# Substitutions in a minibinder against a helix-turn-helix XRE-family like protein

The target was a helix-turn-helix XRE-family like protein.

Target sequence: MLRIKEIAKEKGIALNDLANTLGITYQALNARIVGNPSLKVLIELANALDVDVRELIVPTKETTNKGRVLYMKNDAGDLIECGVWYEKS

Starting binder sequence: SLKEREKIVREFLRALEVVKEVVKKHDPSQIEIFLSFENVSKEDLDWFKKEWEKIFEKRFGKGFKVEKAEQEIDYERGIIYPKIIFPPNN

Modelled complex:
Amino acid sequence: MLRIKEIAKEKGIALNDLANTLGITYQALNARIVGNPSLKVLIELANALDVDVRELIVPTKETTNKGRVLYMKNDAGDLIECGVWYEKS
Amino acid sequence: SLKEREKIVREFLRALEVVKEVVKKHDPSQIEIFLSFENVSKEDLDWFKKEWEKIFEKRFGKGFKVEKAEQEIDYERGIIYPKIIFPPNN
């Protein structure tokens, strides 16, 4: 759910060059890209790519677009989130 | 396993009942479903990736307009993201 490779491609930045900018190996960079990096690591990546840190994250919900949350009951009868829906424009 | 696949389908059908109510009361452009599972293998998630449109169509085929249906899976978290895109209303 991280857009690091996509943003690098859009900006014409080779991943090896990104790793050099961060002072790390390509293997270390790749581990951060495919893993679950800390917020500190995400901020470092965002700075190296010259973007806002929020651009690195694929939204899991369209909350910035005012999506409406869907709820259902699980097996225990608890109300849980199960999705989001959007009105037509 | 068969038990885990039945659990996935049961949860999906519950989510689809909620989707059905939204479509009845509103005019959605897009509905995203988020299903979270513990202890579900990659094999069972891959199975659902291939089967979910069929299950959806069987449940909703005649009374439901869907232009496109997409599926993403986060294997590390066991999260399934069925995404249903509706055509513009006439």

All structures and binding changes described here were computed, and none was confirmed by measurement.

1. The variant containing H26L was predicted to bind more loosely than its parent, the starting design, and was dropped. Binder H26, in the loop after helix 1, had rested against target W85. Leucine may have been a poor replacement for a flat ring beside the indole, although the variant gave no reliable model of the complex to check this.

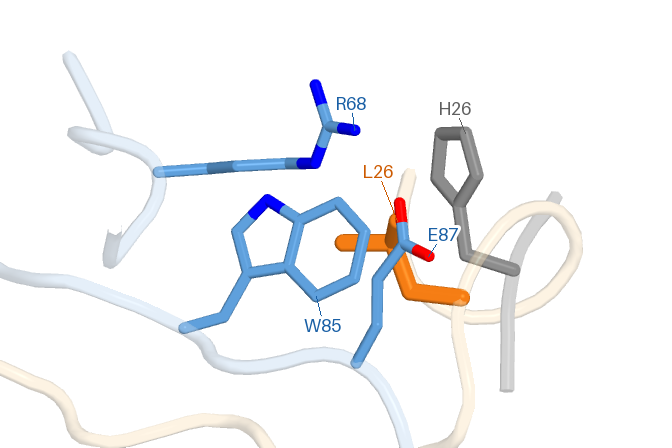
H26L near target R68, W85 and E87, with the old side chain in gray, the new one in orange and target residues in blue. Here and below, any dashes link polar atoms that lie close in one sampled model; only those that persist from model to model count as bonds in the text.

2. With S29A+I33P+W52M+E76K, predicted recognition of the target deteriorated, and the parent was kept. Binder S29 had hydrogen-bonded to the backbone of target Y86 and E87, while binder I33 only grazed the target and W52 and E76 made no lasting contact. The variant's placement was uncertain. Proline lacks a backbone NH and may have distorted strand 1, which paired with a target strand, but no substitution was tested alone.

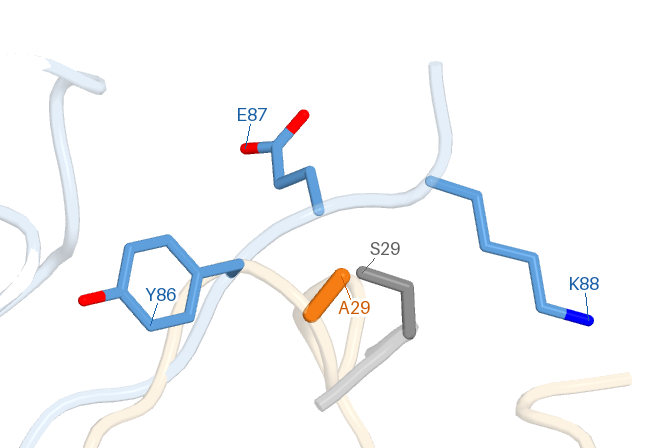
S29A with target Y86, E87 and K88.

3. When the binder acquired E11F+R14W+Q30Y+P88Q, the complex was predicted to be less stable, and the set was discarded. In helix 1, E11F removed a negative charge near target D75, but R14W removed a salt bridge to that same aspartate, possibly the greater cost. Binder Q30 had paired with target Y86 through its backbone, and binder P88 had brushed target K88. The new contacts could not be established.

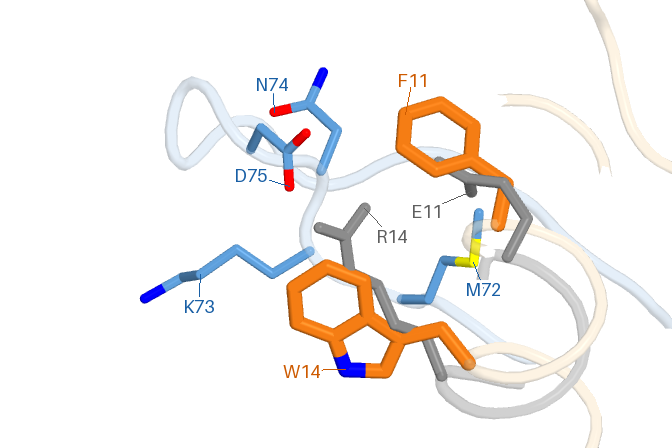
R14W and E11F beside target M72, K73, N74 and D75.

4. Our calculations indicated that E32I favored complex formation, and this variant became the parent. Position 32 in strand 1 kept its backbone hydrogen bond to target V84 but lost the glutamate's packing against target V84 and Y86. The binder shifted, and its F34 gained packing against target E81 and C82. An uncharged, β-branched side chain probably suited both the strand and its largely nonpolar surroundings.

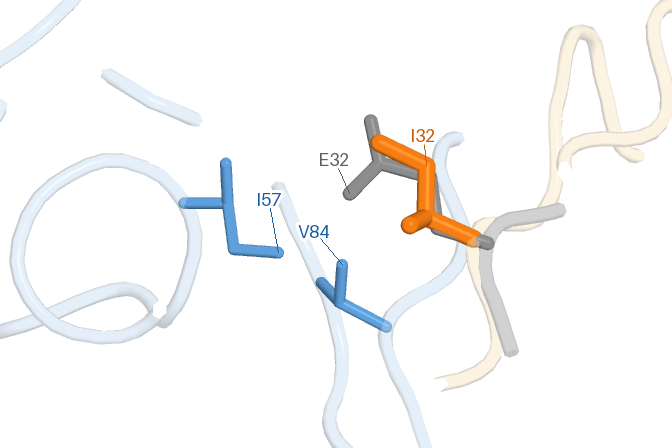
E32I with target I57 and V84.

5. The variant containing S29A+Q30F+E72N+Y81E was predicted to bind about as tightly as the parent and was not adopted. Binder A29 and F30 preserved the backbone pairing with target Y86, though the serine's additional hydrogen bonds disappeared. E72N gave up packing against target L39 and K40, and Y81E against target L39, I43 and V53. As the binder shifted, its V22 reached target L70, while contacts with target E81 and the K88 backbone were lost. Either the lost contacts mattered little or other changes offset them.

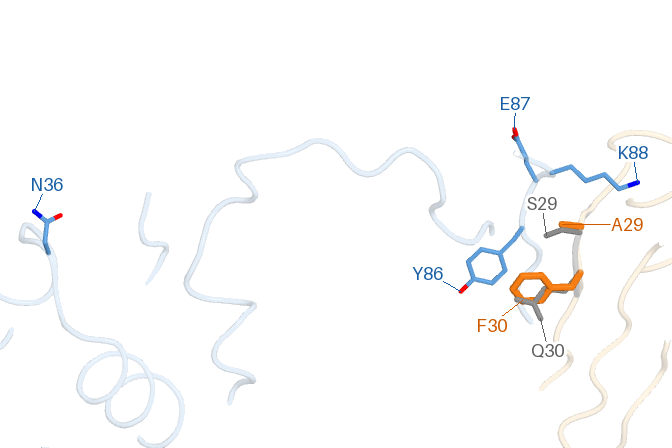
S29A and Q30F near target N36, Y86, E87 and K88.

6. Once R14Q+D27S+I31V+L35S was made, computed recognition of the target worsened, so the parent stayed. The substitutions removed the charges behind the salt bridges from binder R14 to target D75 and from binder D27 to target K88. They also shortened I31 and L35, which had lain against target W85 and M72, respectively. No dependable arrangement emerged, and any of these losses could have contributed.

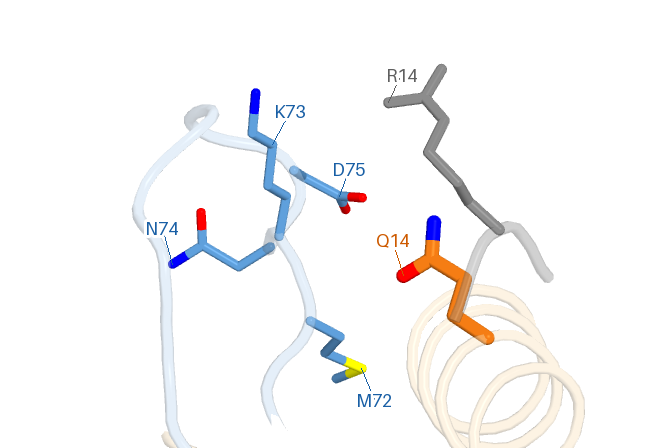
R14Q with target M72, K73, N74 and D75.

7. With D74I+F86M in the binder, the complex was expected to be far less stable, and neither substitution was kept. Binder D74 had made no persistent contact, and binder F86 only skimmed target K88. These contacts did not explain so large a decline, and the variant could not be placed with any certainty.

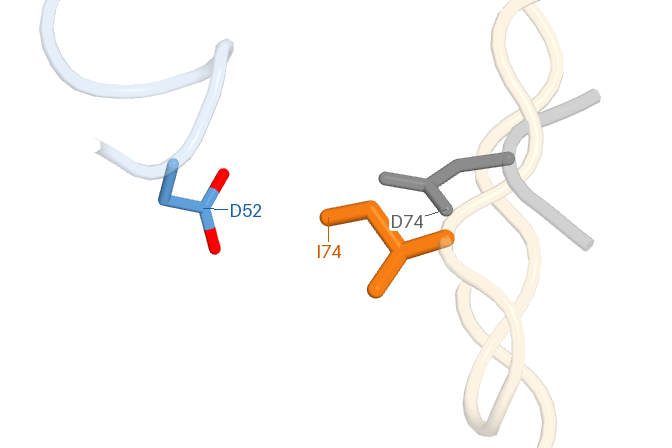
D74I and target D52.

8. Our calculations indicated that I31T strongly disfavored complex formation, and it was dropped. Binder I31, in strand 1, had sat against target W85. Threonine retains the β-branch but is smaller and carries a hydroxyl. Although its contacts were unresolved, this single substitution suggested that the tryptophan needed a sizeable nonpolar partner here.

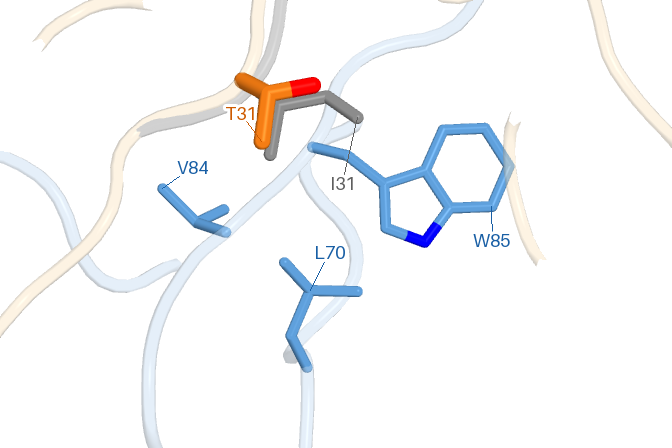
I31T near target L70, V84 and W85.

9. The sequence containing F34L+L35I was predicted to bind far more loosely, leaving the parent in place. Binder F34 had nestled among target R54, I57, V58, E81, C82 and G83, while binder L35 met target M72. The variant had no trustworthy binding mode. Leucine plausibly failed to fill the space of the phenyl ring, but the altered branching at position 35 may also have mattered.

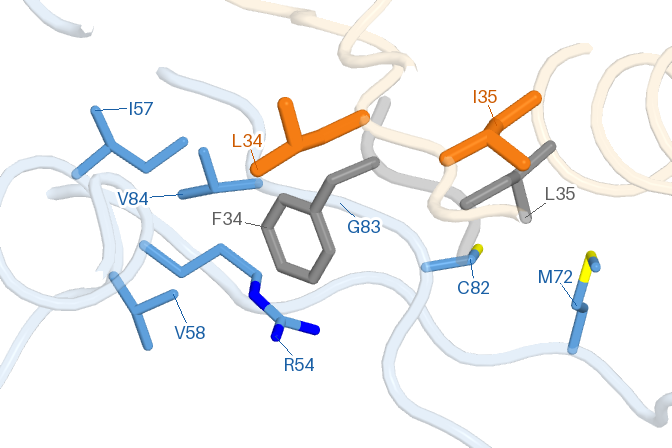
F34L and L35I among target R54, I57, V58, M72, C82, G83 and V84.

10. With N89E, predicted recognition continued essentially unaltered, and the parent was retained. Binder N89, near the C terminus, had hydrogen-bonded to target K88, whereas the glutamate made only glancing contact with that lysine. The opposite charges formed no salt bridge, perhaps because both lay near mobile chain ends.

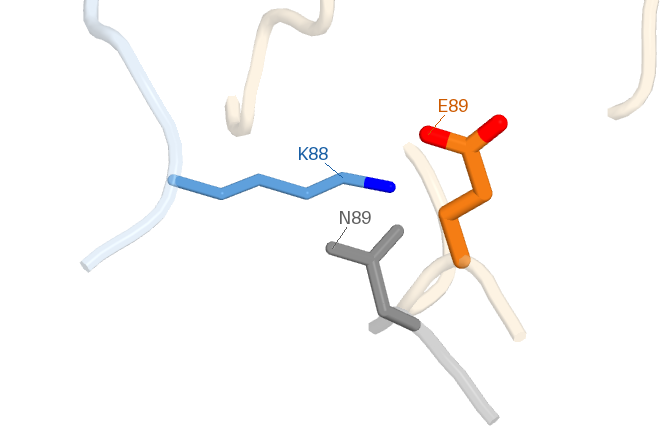
N89E and target K88.

11. When the binder acquired R14Y+Y81L+K83S+P87Q, the modelled complex was far less stable, and the set was rejected. Tyrosine could not reproduce the salt bridge from binder R14 to target D75, and leucine replaced a ring that had covered target L39, I43 and V53. Binder K83 had lightly touched target N36 and P37, and the backbone of binder P87 had hydrogen-bonded to target K88. With the new geometry uncertain, the cause could not be narrowed down.

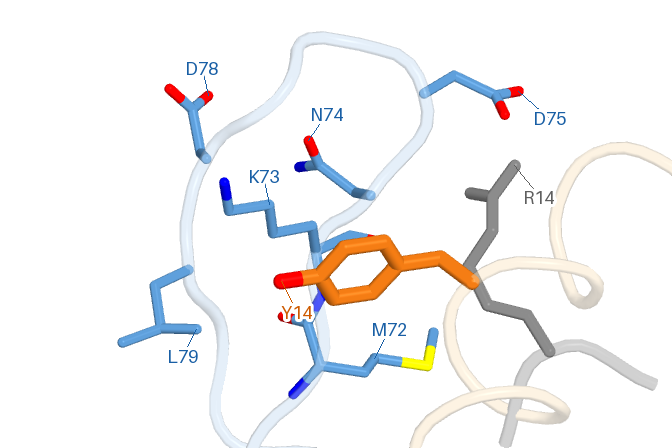
R14Y near target M72, K73, N74, D75, D78 and L79.

12. Our calculations indicated that E11D+Q30Y+E72N+Y81P disfavored complex formation, and it was not carried forward. Binder E11 had leaned on target M72, binder Q30 on target Y86, and binder E72 and Y81 on the target surface around L39. The variant found no well-defined position. Since variant 5 had tolerated losing the contacts at 72 and 81, proline's disruption of strand 3 was a plausible cause, though E11D and Q30Y could not be excluded.

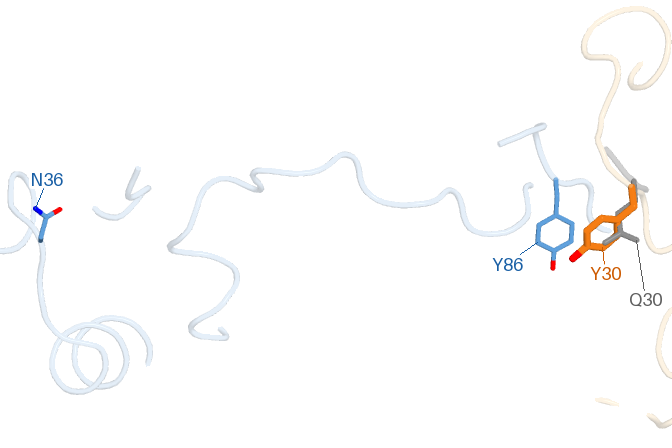
Q30Y with target N36 and Y86.

13. The variant containing I32V+Y81F was predicted to bind much more loosely and was set aside. Valine shortened the residue paired with target V84, and phenylalanine removed the hydroxyl from the ring facing target L39, I43 and V53. No credible model of the new interface was obtained, and the old contacts did not explain why such conservative changes cost so much.

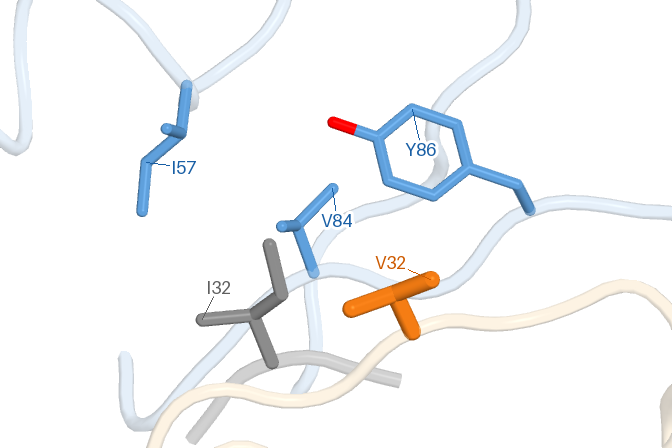
I32V near target I57, V84 and Y86.

14. After I73V+R77Y, computed recognition deteriorated sharply, and the parent stood. Binder R77, in a loop, had hydrogen-bonded to target N47, while binder I73 had scarcely reached target I43. Losing the long, flexible hydrogen-bond donor may have mattered, but the substitutions were not separated and the variant's contacts remained unclear.

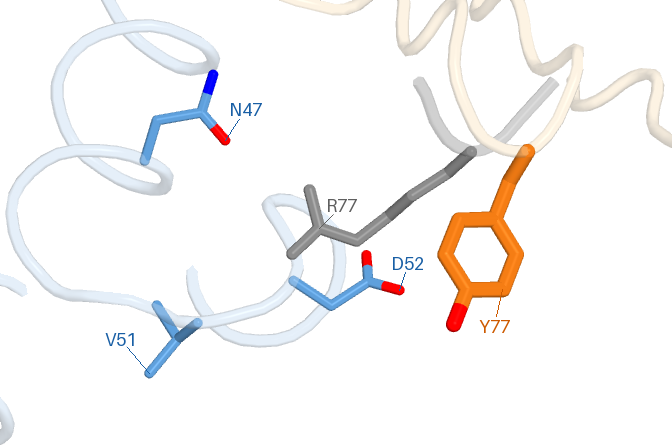
R77Y with target N47, V51 and D52.

15. With V23I+P82F in the binder, the complex was predicted to be far more stable, and this variant became the parent. Binder I23, like the valine before it, made no sustained target contact, and binder F82 added only a light touch on target L39. Elsewhere, binder V22 gained packing against target L70, and binder E70 met target S38 and hydrogen-bonded to the backbone of target L39. Binder R14 lost its packing against target M72. The benefit was probably indirect: replacing proline may have regularized strand 3, and the larger side chains may have filled out the binder's core.

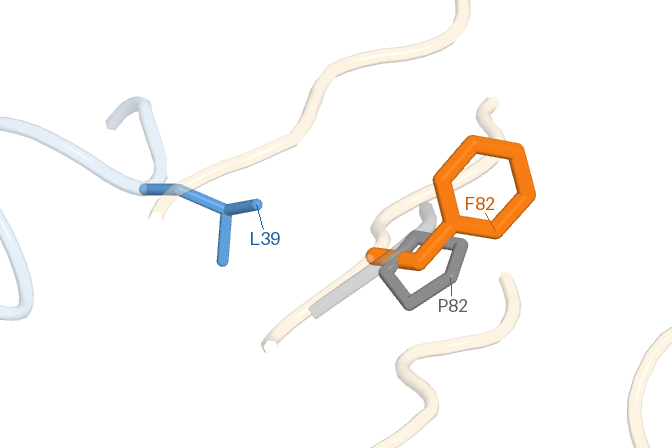
P82F and target L39.

16. Our calculations indicated that E4L+D27W+E70S+P88A favored complex formation, and the set was kept. Binder W27 retained the backbone hydrogen bond to target K88 but lost the salt bridge, and binder S70 gave up the glutamate's contacts apart from a brush with target L39. Positions 4 and 88 of the binder still made little or no contact. Binder E11, R77 and I79 picked up contacts with target M72, N47 and D52, respectively, while binder V22 and N89 lost packing against target L70 and K88. The gain may have come from this readjustment, and no single substitution could be credited.

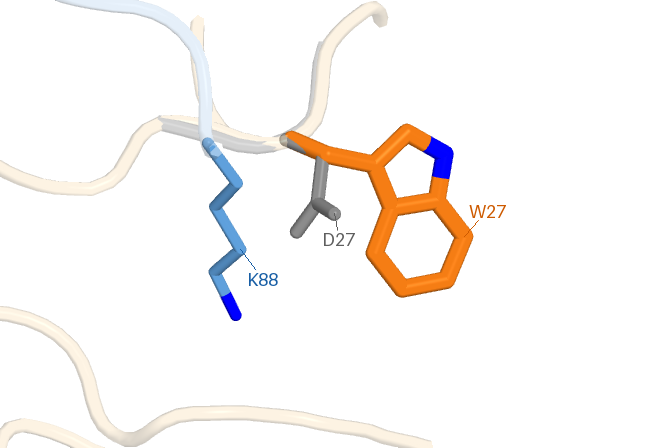
D27W and target K88.

The best design overall was variant 16, which carried E4L+V23I+D27W+E32I+E70S+P82F+P88A. It had a confidently modelled interface and was predicted to bind far better than the starting design.

Final binder sequence: SLKLREKIVREFLRALEVVKEVIKKHWPSQIIIFLSFENVSKEDLDWFKKEWEKIFEKRFGKGFKVEKASQEIDYERGIIYFKIIFPANN

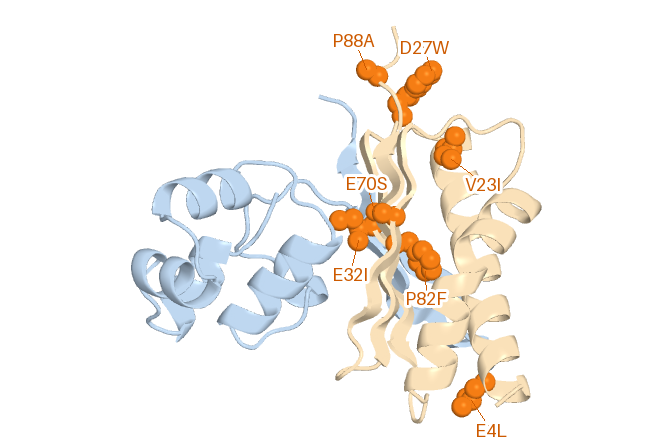
The final complex, with the target in pale blue, the binder in pale orange and side chains that differ from the start as orange spheres.

Overall, the predictions favored a binder whose strand 1 paired with the backbone of target C82, V84 and Y86 and carried substantial nonpolar side chains. Binder I31 lay against target W85, I32 against target I57, F34 among target R54, I57 and V58, and L35 against target M72. Single substitutions supported isoleucine at 31 and 32, and also histidine at 26 beside target W85. Helix 1 added nonpolar packing through binder V18 and V22 and salt bridges to target D75 through binder R10 and R14. Every variant that replaced R14 fared worse, though always with other substitutions present.

On the target's helical region, the favored design placed binder E72 and Y81 against target L39, and used binder R77 and K83 as hydrogen-bond donors to target N47 and N36. Evidence for these side chains was weaker, and 72 and 81 were replaceable in one combination. The largest predicted gain came from V23I+P82F, at positions that hardly met the target. The predictions argued against a polar residue at binder position 31 and, less directly, against trimming the side chains at 32 and 34, removing the positive charge at 14 or 77, or putting proline in a strand.